Designing a nanobody against a staphylococcal family X DNA polymerase

The target is a family X DNA polymerase from Staphylococcus, possibly a single domain of it. Its site is a mostly helical surface rich in glutamate and glutamine, with a short loop between helices.

Target sequence: MTKKDVIKLLEQIATYMELKGENTFKISAYRKAAQSLELDERPLDEISDVTELKGIGKGVAEVINDYRETGESQYLQQLQEEVPEGLIPLLKIQGLGSKKIAKLYKELNIVDKASLQVACENGKVSELSGFAKKRNKTY

Starting nanobody: DVQLQESGGGLVQAGGSLRLSCAASGSVDSVNAMGWWRQAPGKEREFVARITSKGRISLADSVKGRFTISIDSAENTLALQMNRLKPEDTAVYYCFAKEGTTYWGQGTQVTVSS

The two are predicted to dock like this:
């Protein structure tokens, strides 16, 4: 298990939290923790207590320690049960950020690219606030 | 696709027990986890329990020591034994099965009276 594996986990959690519409301060805590680990020059096995790093509090540290001890993240598993995996590829679409995707999911039950294409073809996407000024050809 | 059917919900007095069952059918070979979430009136869904295909069990802190999850893999039947029930356990209980996508049952009502 490497520092890169932990950084990747934390960024993945933050992405799922965004798609779920979680509290922005909680999301920022995961991103700041990933940055703190990236900036620290030590390999992971030389960092016994991650709370010693600036920006890593007890809550994030518990998630890191669960991953280090078991090789899995219970918190990520819970997020993946709640958030359709089909939403992740939508992040690659230009003009579609995590907040817009969360809105599409919550209000139109869009769960993947196929359901987004159908909603665009039916004009349902242009009816939502934040989408009304453009055609849906970019999707 | 995976189809899920919950059973075993009902009304019980505080301190009592219930056993929920969830039968899975369809394309079950690729299912890597099954479990339960619940939703109380006016609240968001919350995690209750999970069992993975490797047998790892996870329980929410609020139910540890009271709830037990098990699976009969030959029958593809998930069970949730709920003991020492409290009024705050009152909710609709949803079974789930996860492979890449999460499939959900329709839910079964559990009501715990004081």
């Amino acid at each position: 298990m490497t520092k890169k594996d932990v950084i990747k986990l934390l960024e993945q959690i933050a992405t799922y939290m965004e798609l779920k519409g979680e509290n922005t301060f909680k999301i920022s805590a995961y991103r700041k923790a990933a940055q703190s680990l990236e900036l620290d020059e030590r390999p992971l096995d030389e960092i016994s207590d991650v709370t010693e790093l600036k920006g890593i509090g007890k809550g994030v540290a518990e998630v890191i320690n669960d991953y280090r001890e078991t090789g899995e993240s219970q918190y990520l598993q819970q997020l993946q049960e709640e958030v359709p995996e089909g939403l992740i590829p939508l992040l690659k679409i230009q003009g579609l950020g995590s907040k817009k995707i969360a809105k599409l999911y919550k209000e139109l039950n869009i769960v993947d690219k196929a359901s987004l294409q159908v909603a665009c073809e039916n004009g349902k996407v242009s009816e939502l606030s934040g989408f009304a000024k453009k055609r849906n050809k970019t999707y | 696709d995976v189809q899920l059917q919950e059973s075993g919900g009902g009304l019980v007095q505080a301190g009592g027990s219930l056993r929920l069952s969830c039968a899975a059918s369809g394309s079950v070979d690729s299912v890597n986890a099954m479990g339960w979430w619940r939703q109380a009136p006016g609240k968001e869904r919350e995690f209750v329990a999970r069992i993975t295909s490797k047998g790892r069990i996870s329980l929410a802190d609020s139910v540890k020591g009271r709830f037990t999850i098990s699976i009969d893999s030959a029958e593809n039947t998930l069970a949730l034994q709920m003991n020492r029930l409290k009024p705050e356990d009152t909710a609709v209980y949803y079974c789930f099965a996860k492979e890449g996508t999460t499939y959900w049952g329709q839910g079964t009502q559990v009501t715990v009276s004081s």

All structures and binding outcomes here are computed, and none is measured. Numbering runs sequentially along each chain and follows no antibody scheme. Mutations are always in the binder, and each candidate is compared with the working design, initially the starting nanobody.

Problem. In CDR2, R50 forms a salt bridge with target E81 and a hydrogen bond with Q77, while S58 rests against target Q74. With R50->Y and S58->T, would the modelled complex be more or less stable?

Solution. Less stable, and the candidate has no reliable pose. Tyrosine cannot supply the charge that pairs with E81, a plausible cause, though the threonine may contribute.

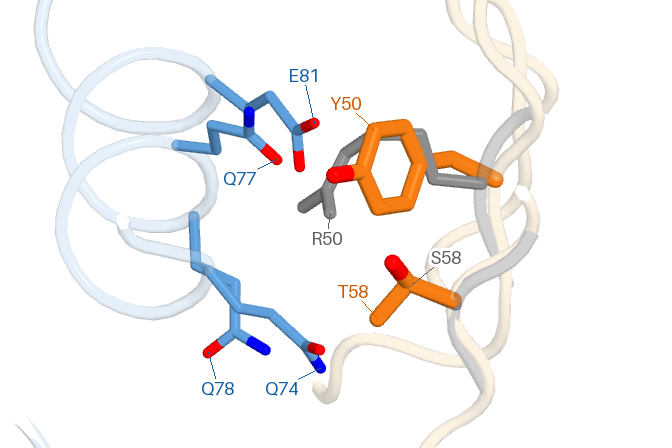
R50->Y and S58->T near target Q74, Q77 and E81, with old side chains gray, new ones orange and target residues blue. Each close-up shows one of several predicted models, with close polar atoms joined by dashes; the discussion ignores those that don't recur across predictions.

Problem. R50->L replaces the same partner of target E81, and G100->P alters a CDR3 residue that grazes target E85. What does this do to predicted affinity?

Solution. It reduces it, leaving the binding mode uncertain. Leucine offers E81 neither charge nor hydrogen bonds, and proline restricts the loop's backbone. Either could be responsible.

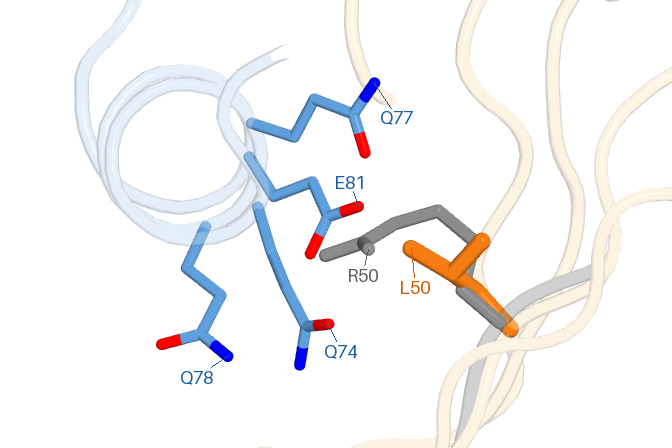
R50->L beside target Q77 and E81.

Problem. S58->Q lengthens the side chain against target Q74, and K98->N replaces the CDR3 lysine that forms a salt bridge with target E85. Does the candidate gain or lose predicted affinity?

Solution. Neither; it is about unchanged, so the working design stays. Q58 still meets Q74, and N98 hydrogen-bonds to target Q80. Binder T52 and K54 gain hydrogen bonds to target E72 and the T70 backbone, while W37 and F47 leave target Q78 and R50 loses its bond to Q77. These changes appear to cancel, suggesting that the lysine's salt bridge is replaceable.

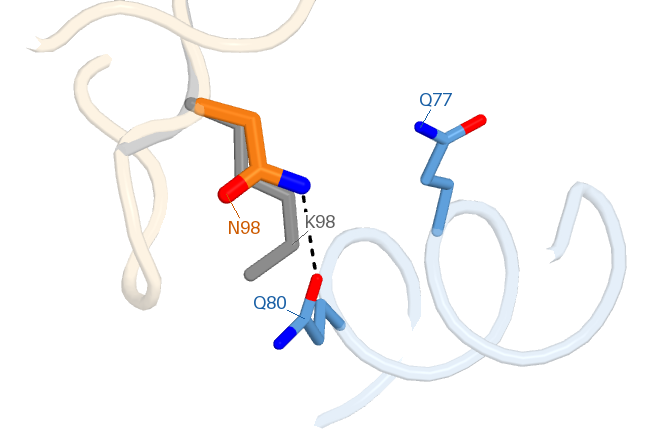
K98->N with target Q77 and Q80.

Problem. F96 lies against target E81, and K98 pairs with target E85. Judge F96->R with K98->Q: does predicted binding drop?

Solution. Yes, and no dependable pose emerges. Since the previous candidate manages without the lysine, suspicion falls on F96->R. Arginine might seem suited to a glutamate, but it removes a flat packing surface where binder R50 already supplies charge.

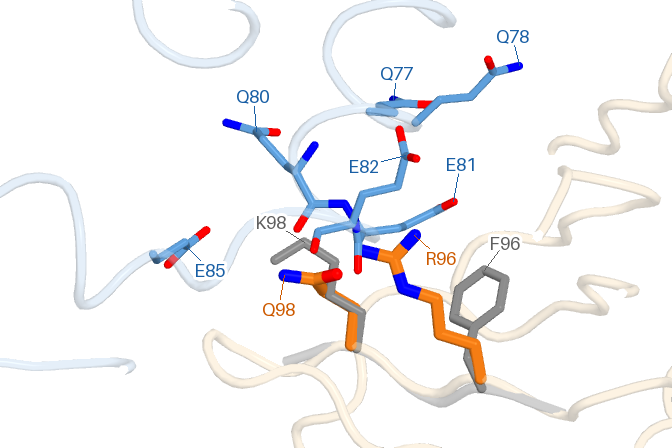
F96->R and K98->Q near target Q80, E81 and E85.

Problem. S58->Q, at target Q74, now comes with G100->Y, at the fringe of target E85. Would the modelled complex be more or less stable?

Solution. Less stable, with no clear placement. Q58 is tolerated in an earlier pairing, so the tyrosine is the likelier cause, perhaps because its rigid ring fits this loop poorly.

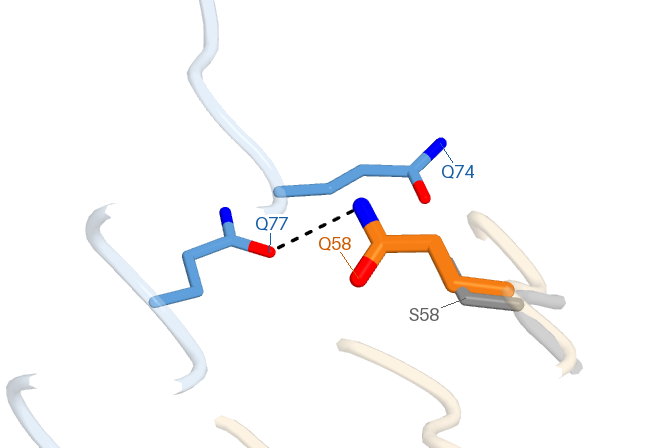
S58->Q beside target Q74 and Q77.

Problem. In CDR2, R56 forms salt bridges with target D66 and E72 and lies against T70. In CDR3, T102 only brushes target Q80 and E81. What do R56->F and T102->K do to predicted affinity?

Solution. They reduce it, and the pose is unresolved. Phenylalanine cannot pair with either carboxylate, and a lysine at 102 evidently does not compensate.

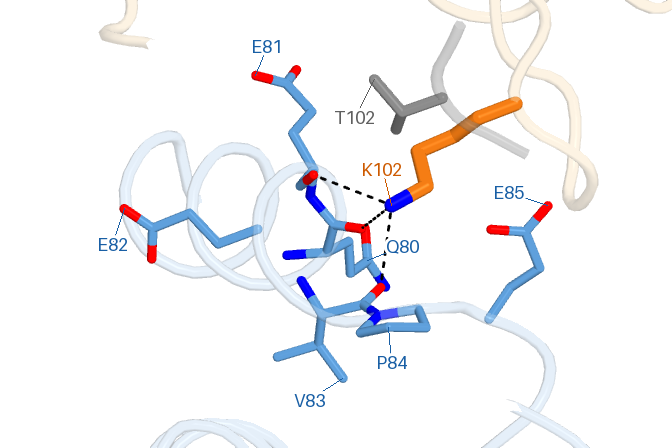
T102->K near target Q80, E81 and E85.

Problem. R50->N and F96->W change two residues that meet target E81, one by charge and one by packing. Is predicted affinity gained or lost?

Solution. It is lost, along with any trustworthy pose. Asparagine is neutral and probably too short to stand in for arginine, while tryptophan may crowd the spot.

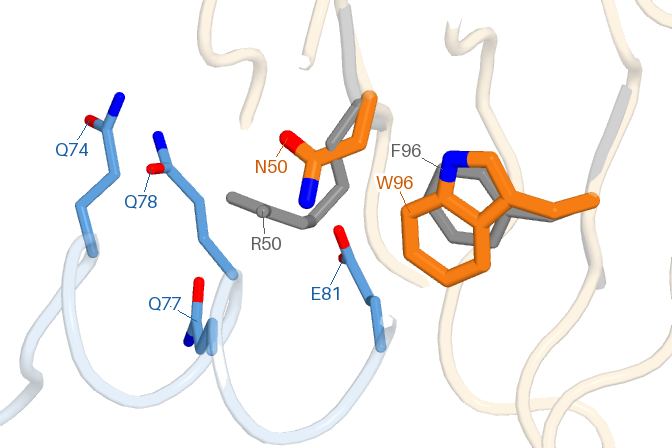
R50->N and F96->W around target Q77, Q78 and E81.

Problem. R50 pairs with target E81, and R56 with target D66 and E72. Judge R50->Y with R56->K: does predicted binding drop?

Solution. Yes, and the binder finds no convincing position. Both candidates carrying Y50 fall behind, so this says little about the lysine itself.

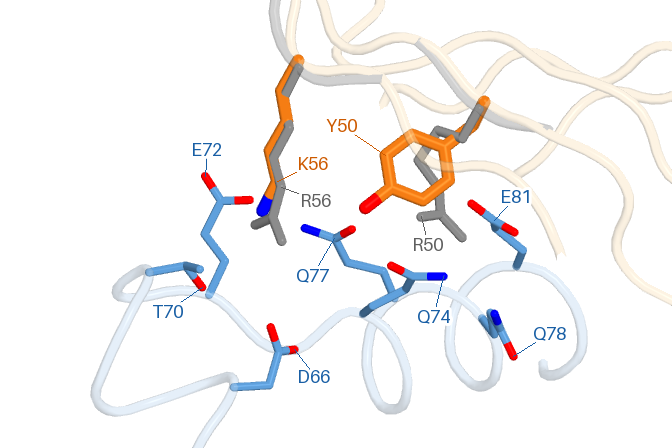
R50->Y and R56->K with target D66, E72 and E81.

Problem. R56->K again changes the partner of target D66 and E72, while K98->E reverses the charge facing target E85. Would the modelled complex be more or less stable?

Solution. Less stable, without a reliable pose. E98 probably repels the acidic surface. Lysine keeps the charge at 56 but lacks arginine's broad guanidinium group, which can span two carboxylates.

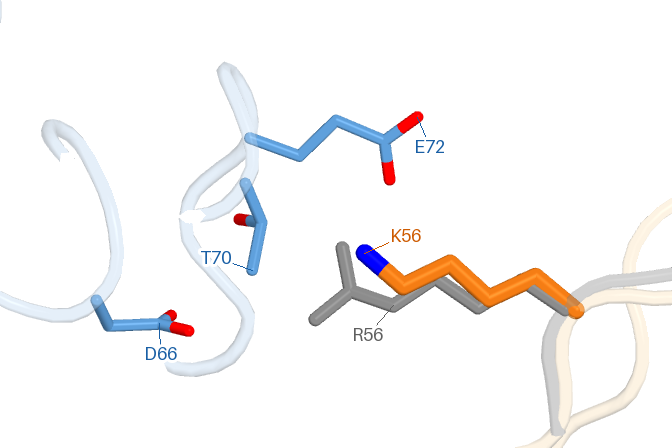
R56->K beside target D66, T70 and E72.

Problem. Neither N32 in CDR1 nor T52 in CDR2 touches the target consistently. What do N32->K and T52->F do to predicted affinity?

Solution. They raise it greatly, and this candidate becomes the working design. F52 packs against target E72, Q74 and Q77, whereas K32 has no lasting contact. Binder R56 now also touches Q74, and K98 touches Q77. The F47 contact with target Q78, the S58 contact with Q74 and the R50 hydrogen bond to Q77 disappear.

Glutamate and glutamine have methylene groups on which a ring can rest, so F52 probably fills unused space. K32 may add long-range attraction, and the two effects are not separated.

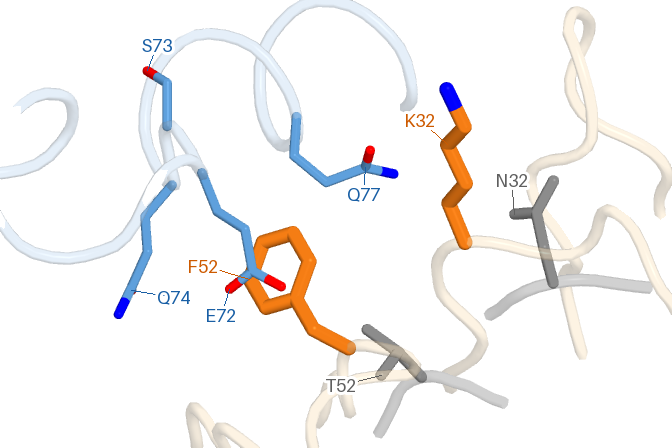
T52->F and N32->K with target E72, Q74 and Q77.

Problem. R56 now engages target D66, T70, E72 and Q74, and T102 hydrogen-bonds to target E85. Do R56->I and T102->K gain or lose predicted affinity?

Solution. They lose a great deal, and the pose becomes uncertain. Isoleucine can make none of the arginine's polar contacts, though K102 may share the blame.

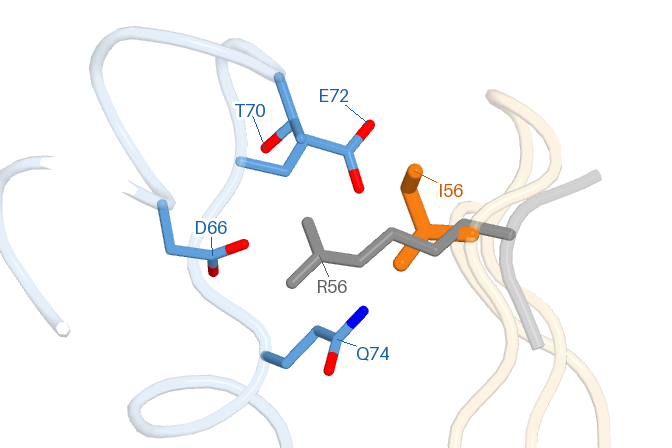
R56->I near target D66, T70, E72 and Q74.

Problem. V31 in CDR1 has no regular target contact, and K98 now lies against target Q77 and Q80. Judge V31->A with K98->T: does predicted binding drop?

Solution. No, it climbs, and both mutations join the working design. T98 packs against Q77 and hydrogen-bonds to it, while A31 stays clear of the target. New hydrogen bonds also link binder K32 to target Q80, T102 to the Q80 backbone, and the T101 backbone to E85. The shorter threonine may let CDR3 settle closer, although an indirect effect of A31 is possible.

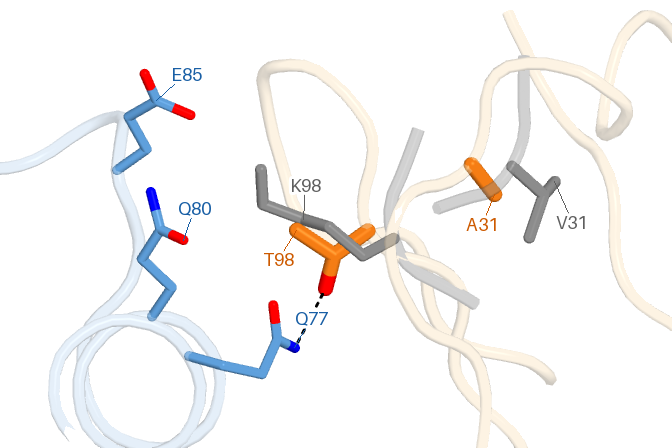
K98->T and V31->A with target Q77, Q80 and E85.

Problem. F52 covers target E72, Q74 and Q77, and T102 bonds to the target's Q80 backbone. With F52->Y and T102->N, would the modelled complex be more or less stable?

Solution. Less stable. Both new residues keep those contacts, and binder W37 regains target Q78. However, binder K32 loses target Q80, A33 loses Q77 and K54 loses E72. The added hydroxyl or amide may nudge the binder out of register.

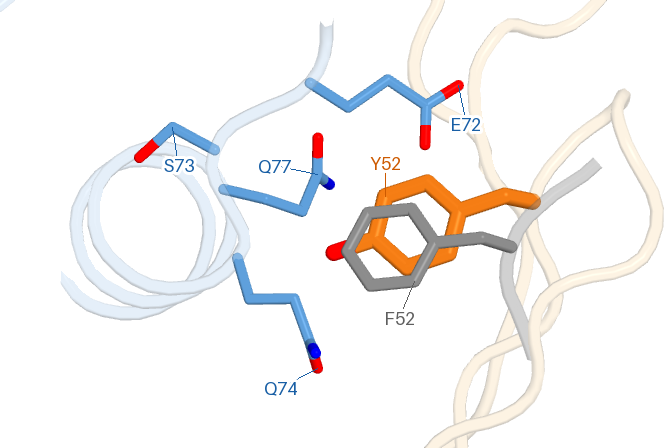
F52->Y against target E72, Q74 and Q77.

Problem. R50 packs on target Q77 and pairs with E81, while G100 skims target E85. What do R50->K and G100->E do to predicted affinity?

Solution. They reduce it sharply, and no firm pose remains. Lysine may not reproduce the arginine's reach and flat packing face, and E100 brings a negative charge near E85. Either could explain the loss.

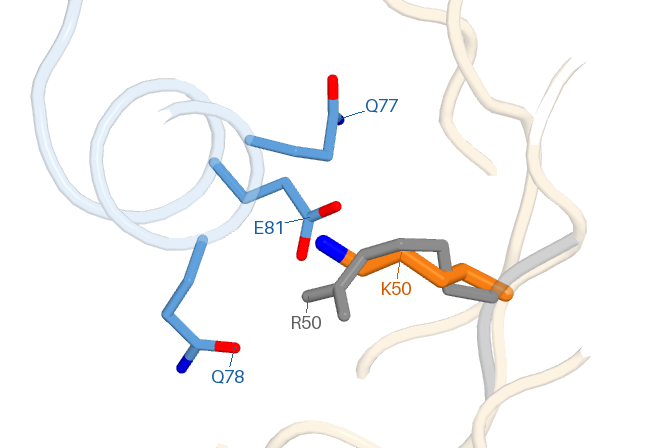
R50->K near target Q77, Q78 and E81.

Problem. T101 touches target E85 and hydrogen-bonds to it through its own backbone, while T102 bonds to the target's Q80 backbone. Do T101->V and T102->H gain or lose predicted affinity?

Solution. They lose heavily. V101 touches E85 without the hydrogen bond, and binder T98 stops packing on target Q77. H102 keeps its bond and adds packing against Q80 and E81. Its bulk may displace the loop, but these modest changes do not explain so large a loss.

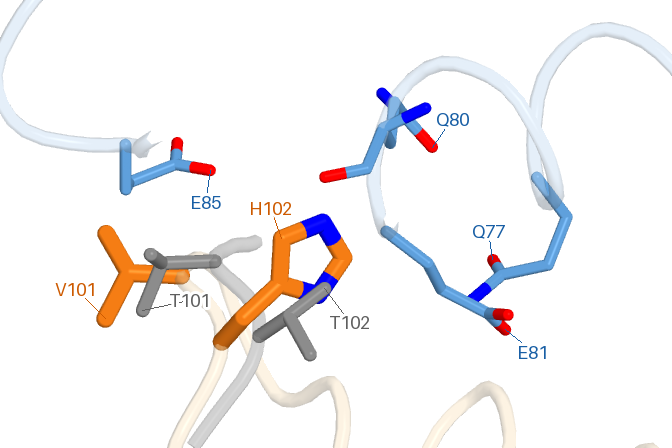
T101->V and T102->H with target Q80, E81 and E85.

Problem. G100 is marginally in contact with target E85, and T101 packs against it and makes a backbone hydrogen bond. Judge G100->L with T101->L: does predicted binding drop?

Solution. No, it climbs, and the working design takes both leucines. L101 trades E85 for target I88, while L100 only grazes target Y16 and Q80. Leucine against isoleucine buries nonpolar surface, the likeliest source of the gain, though neither mutation is tested alone. The result also suggests that position 100 need not be glycine and that the bond to E85 is dispensable.

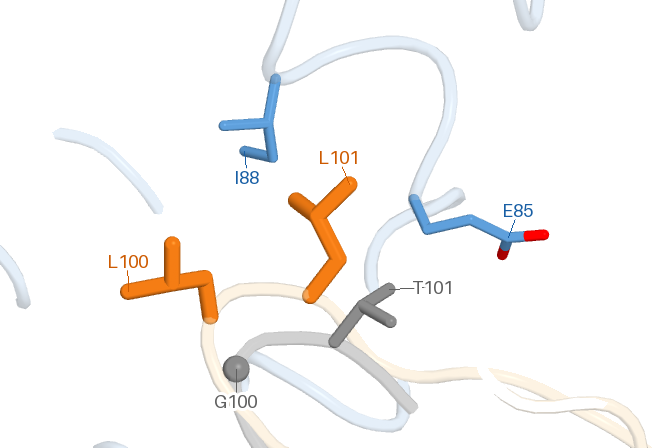
G100->L and T101->L near target E85 and I88.

Problem. K32 hydrogen-bonds to target Q80, and F52 lies across target E72, Q74 and Q77. With K32->D and F52->N, would the modelled complex be more or less stable?

Solution. Far less stable, with no credible pose. Aspartate adds negative charge against an acidic site, and asparagine gives up the ring's broad surface. Both probably hurt.

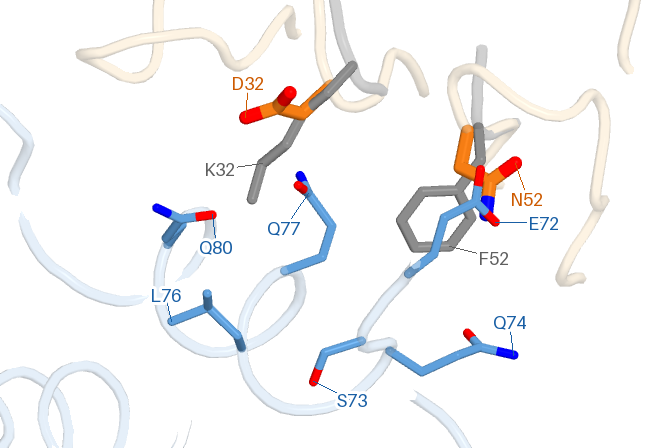
K32->D and F52->N near target E72, Q74, Q77 and Q80.

The best design overall carries V31->A, N32->K, T52->F, K98->T, G100->L and T101->L. It is predicted to bind far better than the starting nanobody, and its interface is modelled with confidence.

Final sequence: DVQLQESGGGLVQAGGSLRLSCAASGSVDSAKAMGWWRQAPGKEREFVARIFSKGRISLADSVKGRFTISIDSAENTLALQMNRLKPEDTAVYYCFATELLTYWGQGTQVTVSS

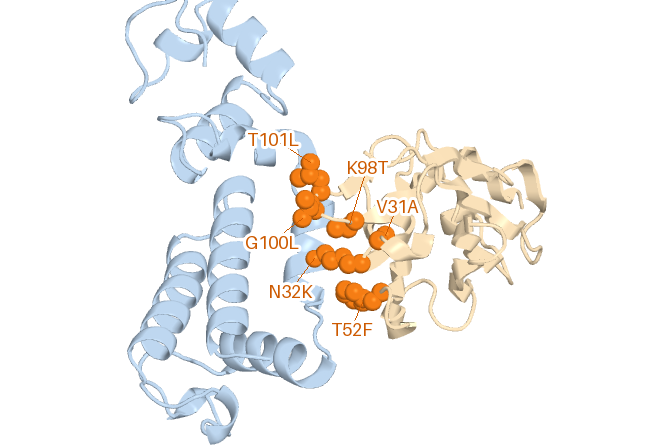
The final complex, with the target pale blue, the binder pale orange and side chains that differ from the start as orange spheres.

Because mutations come in pairs, the preferences at single positions are inferences. The predictions favor arginine at binder positions 50 and 56, facing target E81 and D66; every candidate that replaces either does worse, even with lysine. Target E81 is the hub, also met by F96 and by framework residues W37, R45 and W104.

Around this core, the predictions favor phenylalanine at 52 over target E72, Q74 and Q77, a small hydrogen-bonding threonine at 98 against Q77, and leucine at 101 reaching I88, with another at 100. Target Q80 is served by lysine at 32 and threonine at 102. They disfavor acidic residues at 32, 98 and 100, proline or tyrosine at 100, larger side chains at 102, and the replacements tried for F52 and F96.